Designing a nanobody against the mRNA interferase MazF

MazF is an mRNA interferase, a bacterial toxin that cuts RNA, and our target is a version from the Bacteroidota/Chlorobiota group.

Target sequence: MTKGKIILVPFPFDDFSGAKVRPAVCLTNEIGFYNHVVIAFISSQLPPSLEPTDVLIEKKSKDFKPTGLSVDSVIKLHKIVTIPKNLIKRQLGFLSTMQQTEIDKKLKILFDL

Starting nanobody sequence: EVKLVESGGGLVQPGGSLRLSCAASGFIDLILIIGWYRQTPGKQRDLVADINRGDSYEYGDSVKGRFTISRDNTKNTVYLQMNSLKPEDTAVYYCAALVEGRDNTPYWGQGTQVTVSS

Backbone model:
Amino acid sequence: MTKGKIILVPFPFDDFSGAKVRPAVCLTNEIGFYNHVVIAFISSQLPPSLEPTDVLIEKKSKDFKPTGLSVDSVIKLHKIVTIPKNLIKRQLGFLSTMQQTEIDKKLKILFDL
Amino acid sequence: EVKLVESGGGLVQPGGSLRLSCAASGFIDLILIIGWYRQTPGKQRDLVADINRGDSYEYGDSVKGRFTISRDNTKNTVYLQMNSLKPEDTAVYYCAALVEGRDNTPYWGQGTQVTVSS
Repeated sequence: MTKGKIILVPFPFDDFSGAKVRPAVCLTNEIGFYNHVVIAFISSQLPPSLEPTDVLIEKKSKDFKPTGLSVDSVIKLHKIVTIPKNLIKRQLGFLSTMQQTEIDKKLKILFDL
Repeated sequence: EVKLVESGGGLVQPGGSLRLSCAASGFIDLILIIGWYRQTPGKQRDLVADINRGDSYEYGDSVKGRFTISRDNTKNTVYLQMNSLKPEDTAVYYCAALVEGRDNTPYWGQGTQVTVSS
């Protein structure tokens, strides 16, 4: 089961020097015969103001250590892609139930549901 | 910046053991994954073992069951215990750390030679 895992995925690099890896959270479990997973990217570059659908992951939070992240980070829920599961390079950690609940709320906001 | 310093390489006979150490310094709190790669001349660097912040391990297929990665957070040091060494384990072993905000490749140590021969 992939939902709630924080993972590393390749990200195309514009200068052609090689693929980057970026942290992301799995928003779904495996989907369909080809085991696709919907993910949202995570950024360590905190903006001056958060978007309404951003989810902040703070180092001071009790839920931080299981994520496997190293710094305050933001899940950018509008930066969604679908990938095959086998593209996942490595798992860093996982979200708490409370963090997953916050994501669910903000996905409803993102899609006007 | 992260600095990685390997030690513990050397010459060993088949069936022998070695323990490699990688001391990490600098902005070590930004390390997401740290581990070991190895390279033989004319080949790409291959994963040997790595460990994430939550102490989850990965091993290359050829070393599973023989090599063990571990970490001592009080010394900021990662160890590779290599048992049942074979001539095909002969390589330069590199410590590597994937650091938050680094885009392409991990930081690398200088490498330490491991030679397994009769």

The site on MazF combines strand residues (Leu8, Val21 to Pro23, Ile42, Ser43, Ser73 and Lys89 to Leu92) with two loop segments (Ser44 to Gln45 and Gly68 to Val71). Numbering runs sequentially along each chain and follows no antibody scheme.

Every structure and effect here is computed, not measured: a model predicts each complex and rates its interface. Each design is built on and compared with the best one so far, called the working design, which at first is the starting nanobody.

1. Q: What does D103E, in the nanobody's CDR3 loop, do? A: The predicted effect is negative. Asp103 rests against the target's Lys20, whereas with glutamate the model cannot place the nanobody reliably. The charge is unchanged, so the extra length may be responsible, but there are no dependable contacts to check. The working design stays as it is.

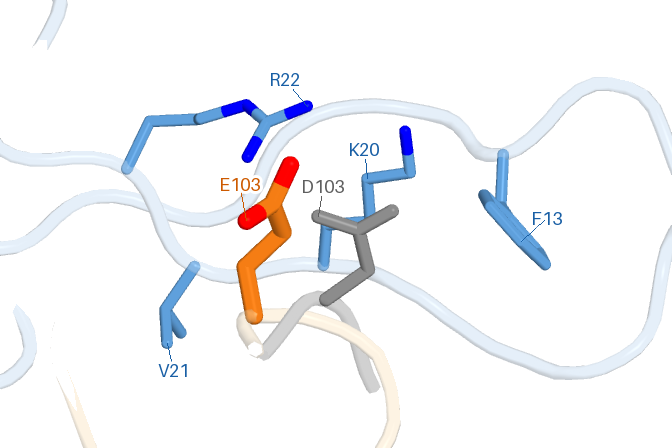
D103E laid onto the earlier design's pose, with the old side chain in gray, the new one in orange, and target residues Phe13, Lys20, Val21 and Arg22 in blue. Each close-up shows one of several predicted models, with close polar atoms joined by dashes; the text follows the consensus of the predictions, so the two can differ.

2. Q: How does a design with E100F and G101D, both in CDR3, fare? A: The predicted effect is large and positive. Glu100 only grazes the target's Ser44, Ser70 and Val71, while Phe100 settles against Pro23, Ile42, Ser43, Ser44 and Leu69. Gly101 has no lasting contact, but Asp101 makes a backbone hydrogen bond to the target's Ser44, and the nanobody's Leu30 gains one to Ser70. An aromatic ring probably suits this partly hydrophobic patch better than a carboxylate, which is costly to bury, though this design cannot separate the two substitutions. Both carry forward.

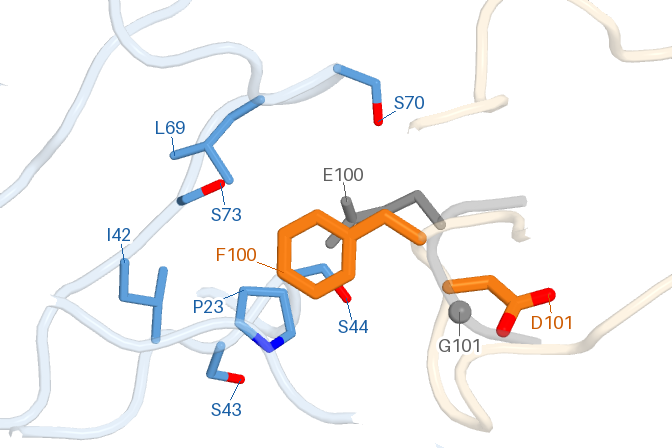
E100F and G101D with target residues Pro23, Ile42, Ser43, Ser44, Leu69, Ser70 and Ser73.

3. Q: What happens with D50E in CDR2? A: A strongly negative effect is predicted. Asp50 lies against the target's Arg90 and forms a salt bridge with it, but the Glu50 design has no trustworthy binding pose. Since glutamate keeps the charge and adds just one methylene, exact reach seems to matter here. Asp50 stays.

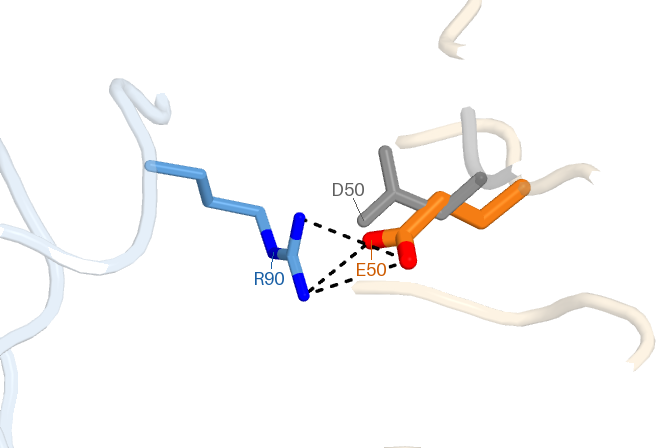
D50E beside the target's Arg90.

4. Q: What about D50K together with R102L in CDR3? A: The predicted effect is strongly negative, and neither is kept. Beforehand, Asp50 pairs with the target's Arg90, and Arg102 only brushes Ser44 and Gln45. Afterward, the nanobody's placement is uncertain. A positive lysine facing a positive arginine is a plausible cause, although a contribution from R102L cannot be excluded.

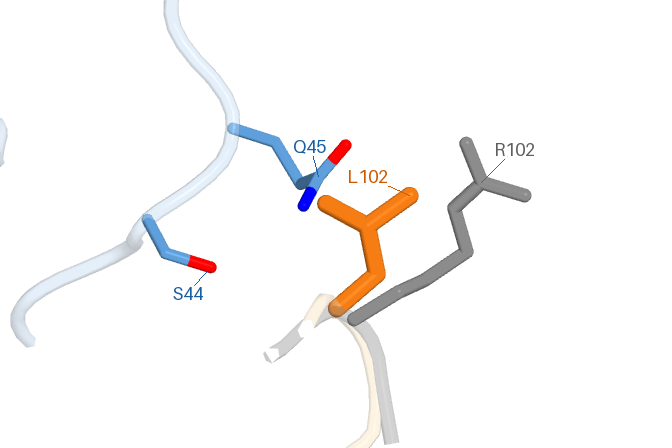
R102L laid onto the earlier design's pose, near target residues Ser44 and Gln45.

5. Q: How does D50G do when paired with D103I? A: This design has a large negative predicted effect. Glycine removes the side chain that pairs with the target's Arg90, and isoleucine replaces an aspartate in faint contact with the target's Lys20. No reliable pose emerges. Losing the salt bridge is the likelier cause, but the two substitutions are not tested apart. Both are dropped.

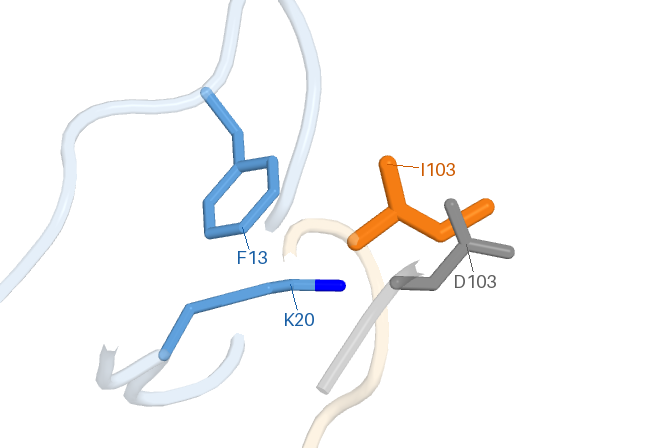
D103I with target residues Phe13 and Lys20.

6. Q: What comes of E58W in CDR2? A: The prediction is negative. Glu58 both touches the target's Arg90 and forms a salt bridge with it, while Trp58 only touches it. Elsewhere, the nanobody's Ile33 loses contact with Leu92, and its Asp103 gains a salt bridge to Lys20. The missing charge need not be the cause, since the bulky ring may disturb the packing nearby. The working design keeps Glu58.

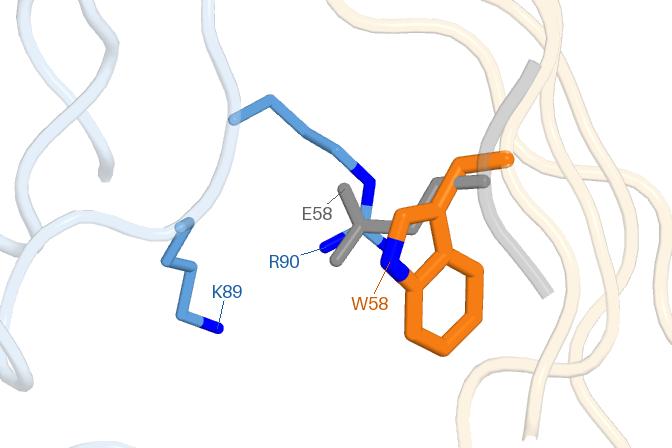
E58W with target residues Lys89 and Arg90.

7. Q: What does D101N do in CDR3? A: Its predicted effect is positive. Aspartate and asparagine make the same backbone hydrogen bond to the target's Ser44, and the nanobody's neighboring Arg102 now gains a hydrogen bond to Gln45. The two side chains are nearly the same shape, so removing the charge may let the loop sit more comfortably against the target. Asn101 joins the working design.

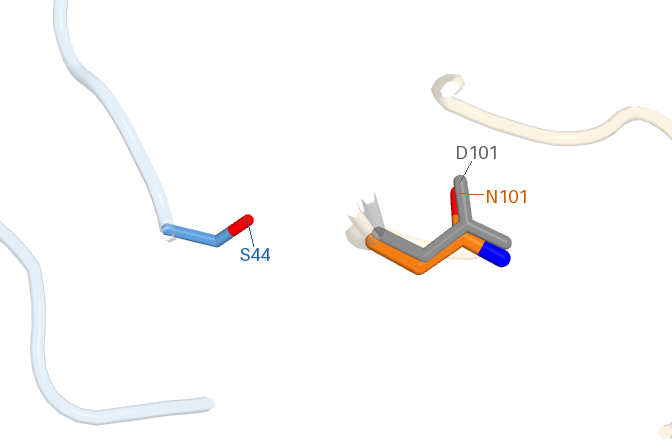
D101N beside the target's Ser44.

8. Q: How does L30G, in CDR1, turn out? A: The predicted effect is neutral. Position 30 bonds to the target's Ser70 through its backbone, which glycine can do as well as leucine. The nanobody's Phe100 loses contact with Val71 and its Arg102 loses the bond to Gln45, suggesting that neither contact is decisive. With nothing gained, Leu30 stays.

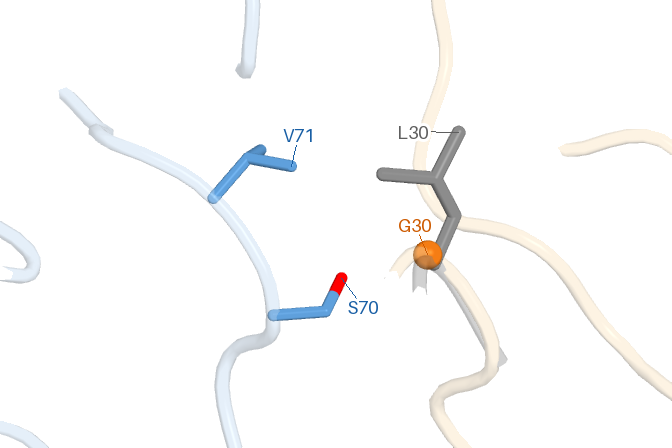
L30G with target residues Ser70 and Val71.

9. Q: What happens with N101H? A: A negative effect is predicted. Asn101 makes a backbone hydrogen bond to the target's Ser44, but His101 hardly reaches that residue, and the nanobody's Phe100 slips away from Val71. The larger ring may shift the loop, which would show how a side chain can affect a bond made by the backbone. Asn101 is retained.

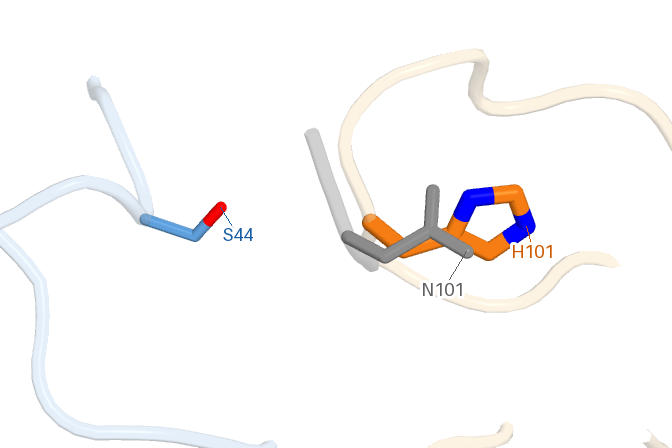
N101H beside the target's Ser44.

10. Q: What about P106M, further along CDR3? A: This substitution has a positive predicted effect. Neither proline nor methionine makes a consistent contact with the target, so the contacts do not explain the result. Proline restricts the backbone, and replacing it might help CDR3 adopt a suitable shape, but that is conjecture. Met106 enters the working design.

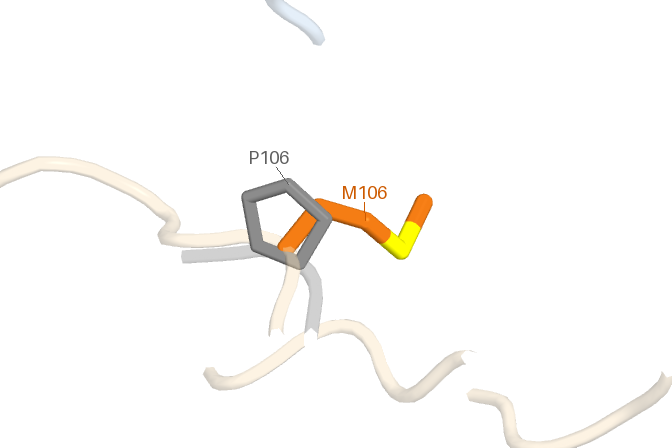
P106M, with no target residue close enough to be drawn.

11. Q: How does a design with N52V in CDR2 fare? A: The predicted effect is large and negative. Asn52 hydrogen bonds to the target's backbone at Gln91 and Leu92. Valine has no polar group on its side chain and simply leans on Arg90, while the nanobody's Leu32 picks up a contact with Ser70. That packing appears to be a poor trade for hydrogen bonds to a strand, and Asn52 stays.

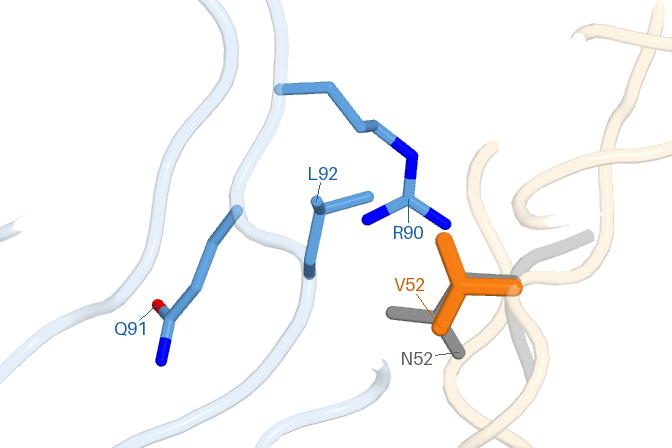
N52V with target residues Arg90, Gln91 and Leu92.

12. Q: What does F100A do? A: It has a strongly negative predicted effect. Phe100 fits against the target's Pro23, Ile42, Ser43, Ser44, Leu69 and Val71, whereas alanine's methyl group only skims Ser70 and Val71. This design changes position 100 alone, so it supports the idea that the ring carries a major part of the interface. The substitution is discarded.

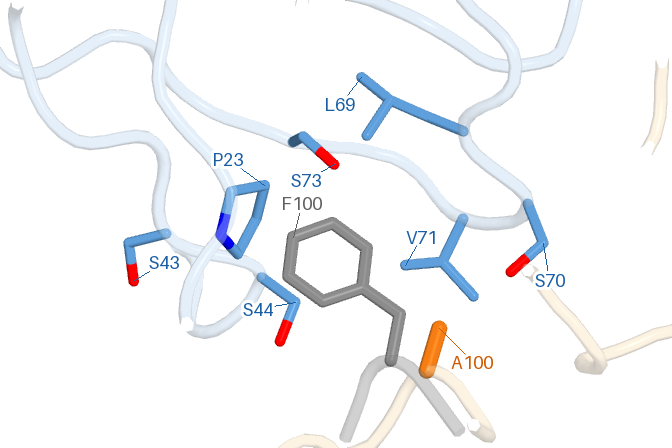
F100A with target residues including Pro23, Ser44, Leu69, Ser70 and Val71.

13. Q: And what does F100M do? A: The predicted effect is again strongly negative. Methionine keeps contact with the target's Ser44, Leu69 and Val71 but misses Pro23, Ile42 and Ser43. Being hydrophobic is apparently not enough: a broad, rigid ring covers a surface that a slim, flexible chain does not. Phe100 remains in the working design.

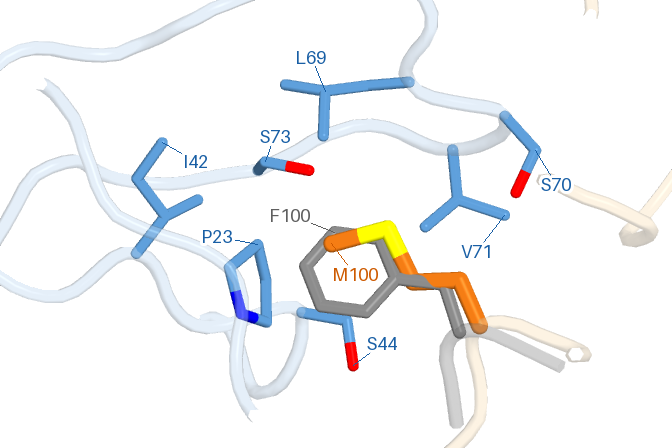
F100M with target residues including Pro23, Ile42, Ser44, Leu69 and Val71.

14. Q: How does E58N turn out? A: The prediction is essentially unchanged. Asn58 still lies against the target's Arg90 but cannot form the salt bridge that Glu58 makes. That bridge therefore seems dispensable, which points to bulk as the more likely problem with tryptophan in design 6. The working design keeps Glu58.

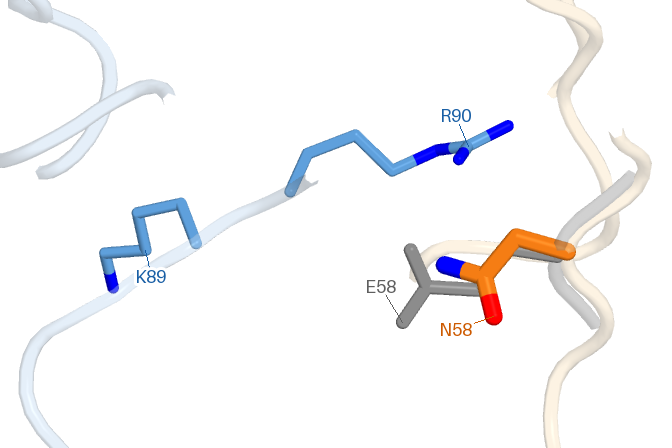
E58N with target residues Lys89 and Arg90.

15. Q: What comes of combining I33T in CDR1 with R53L in CDR2? A: Together they have a large negative predicted effect. Ile33 contacts the target's Leu8, Arg90 and Leu92, while the smaller, polar threonine keeps only Arg90. Arg53 lies along the target's Gly68 and Ser70 and hydrogen bonds to the Leu69 backbone, while leucine keeps only Ser70. The nanobody also loses the bond from Asn52 to Gln91 and the salt bridge from Glu58 to Arg90, though its Ser56 gains a hydrogen bond to Arg90. Either substitution could be responsible, and neither is kept.

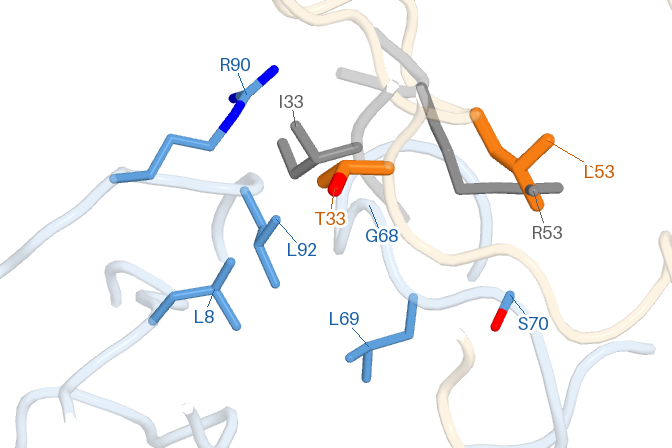
I33T and R53L with target residues Leu8, Gly68, Leu69, Ser70, Arg90 and Leu92.

16. Q: What happens with D50G plus R53N? A: The predicted effect is strongly negative. Glycine cannot reproduce the salt bridge from Asp50 to the target's Arg90, and asparagine is much shorter than the arginine that reaches the target's Gly68 to Ser70 loop. The model settles on no dependable pose, so the share of each substitution is unknown. The working design is unchanged.

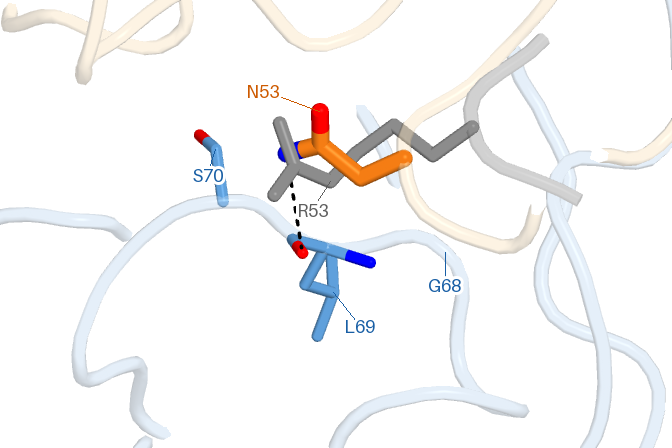
R53N with target residues Gly68, Leu69 and Ser70.

17. Q: How does D50T fare alongside R53K? A: A large negative effect is predicted. Thr50 offers the target's Arg90 a hydrogen bond in place of a salt bridge. Lys53 keeps the positive charge and the contact with the target's Ser70, but loses Gly68 and the bond to the Leu69 backbone. The nanobody's Leu32, Asn52 and Phe100 also lose their links to Leu92, Gln91 and Val71, respectively. These partial imitations of the original chemistry seem insufficient, at least in combination, and both are dropped.

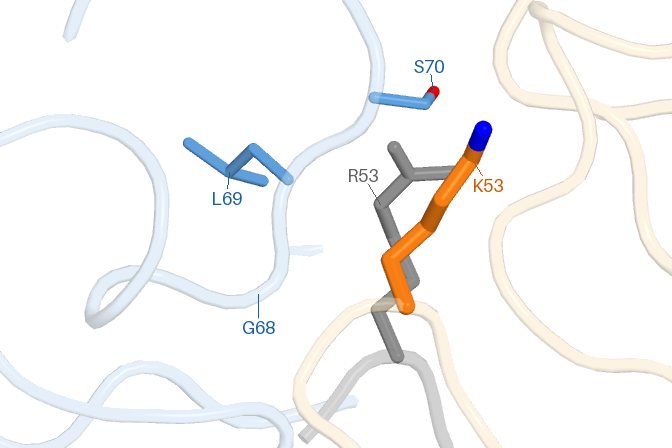
R53K with target residues Gly68, Leu69 and Ser70.

The best overall is design 10, which differs from the start by E100F, G101N and P106M. Their combined predicted effect is large and positive, and the interface is modelled with confidence.

Final nanobody sequence: EVKLVESGGGLVQPGGSLRLSCAASGFIDLILIIGWYRQTPGKQRDLVADINRGDSYEYGDSVKGRFTISRDNTKNTVYLQMNSLKPEDTAVYYCAALVFNRDNTMYWGQGTQVTVSS

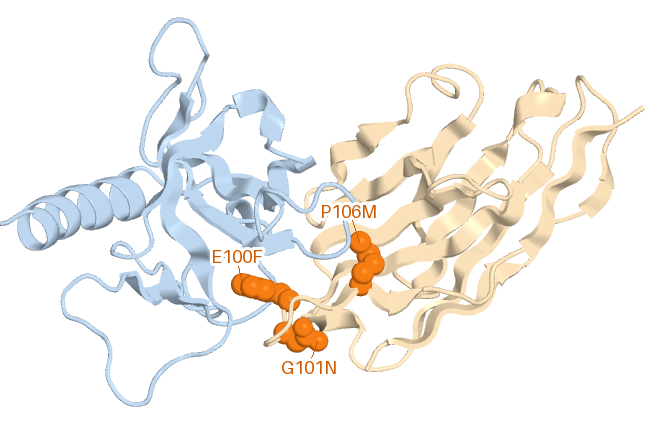
The whole final complex, with MazF in pale blue, the nanobody in pale orange, and the side chains that differ from the start as orange spheres.

So what does this MazF want from a binder? The predictions favor a broad aromatic side chain at nanobody position 100, where phenylalanine covers the target's patch around Pro23, Ile42 and Leu69. They also favor a short acid at position 50 to pair with the target's Arg90, and asparagine at 52 to hydrogen bond to the adjoining strand. Single substitutions support all three. The nanobody's hydrophobic Ile33 and long, hydrogen-bonding Arg53 also look worth keeping, though that evidence comes only from paired substitutions.

Around this core, the predictions prefer asparagine to aspartate or histidine at nanobody position 101, and methionine to proline at 106, the latter for no reason visible in the contacts. Position 30 tolerates glycine, and position 58 tolerates asparagine. The substitutions to avoid, by the same predictions, are those that trade the ring at 100 for something smaller, lengthen or remove the acid at 50, take the polar group from 52, put a bulky ring at 58 or extend the acid at 103.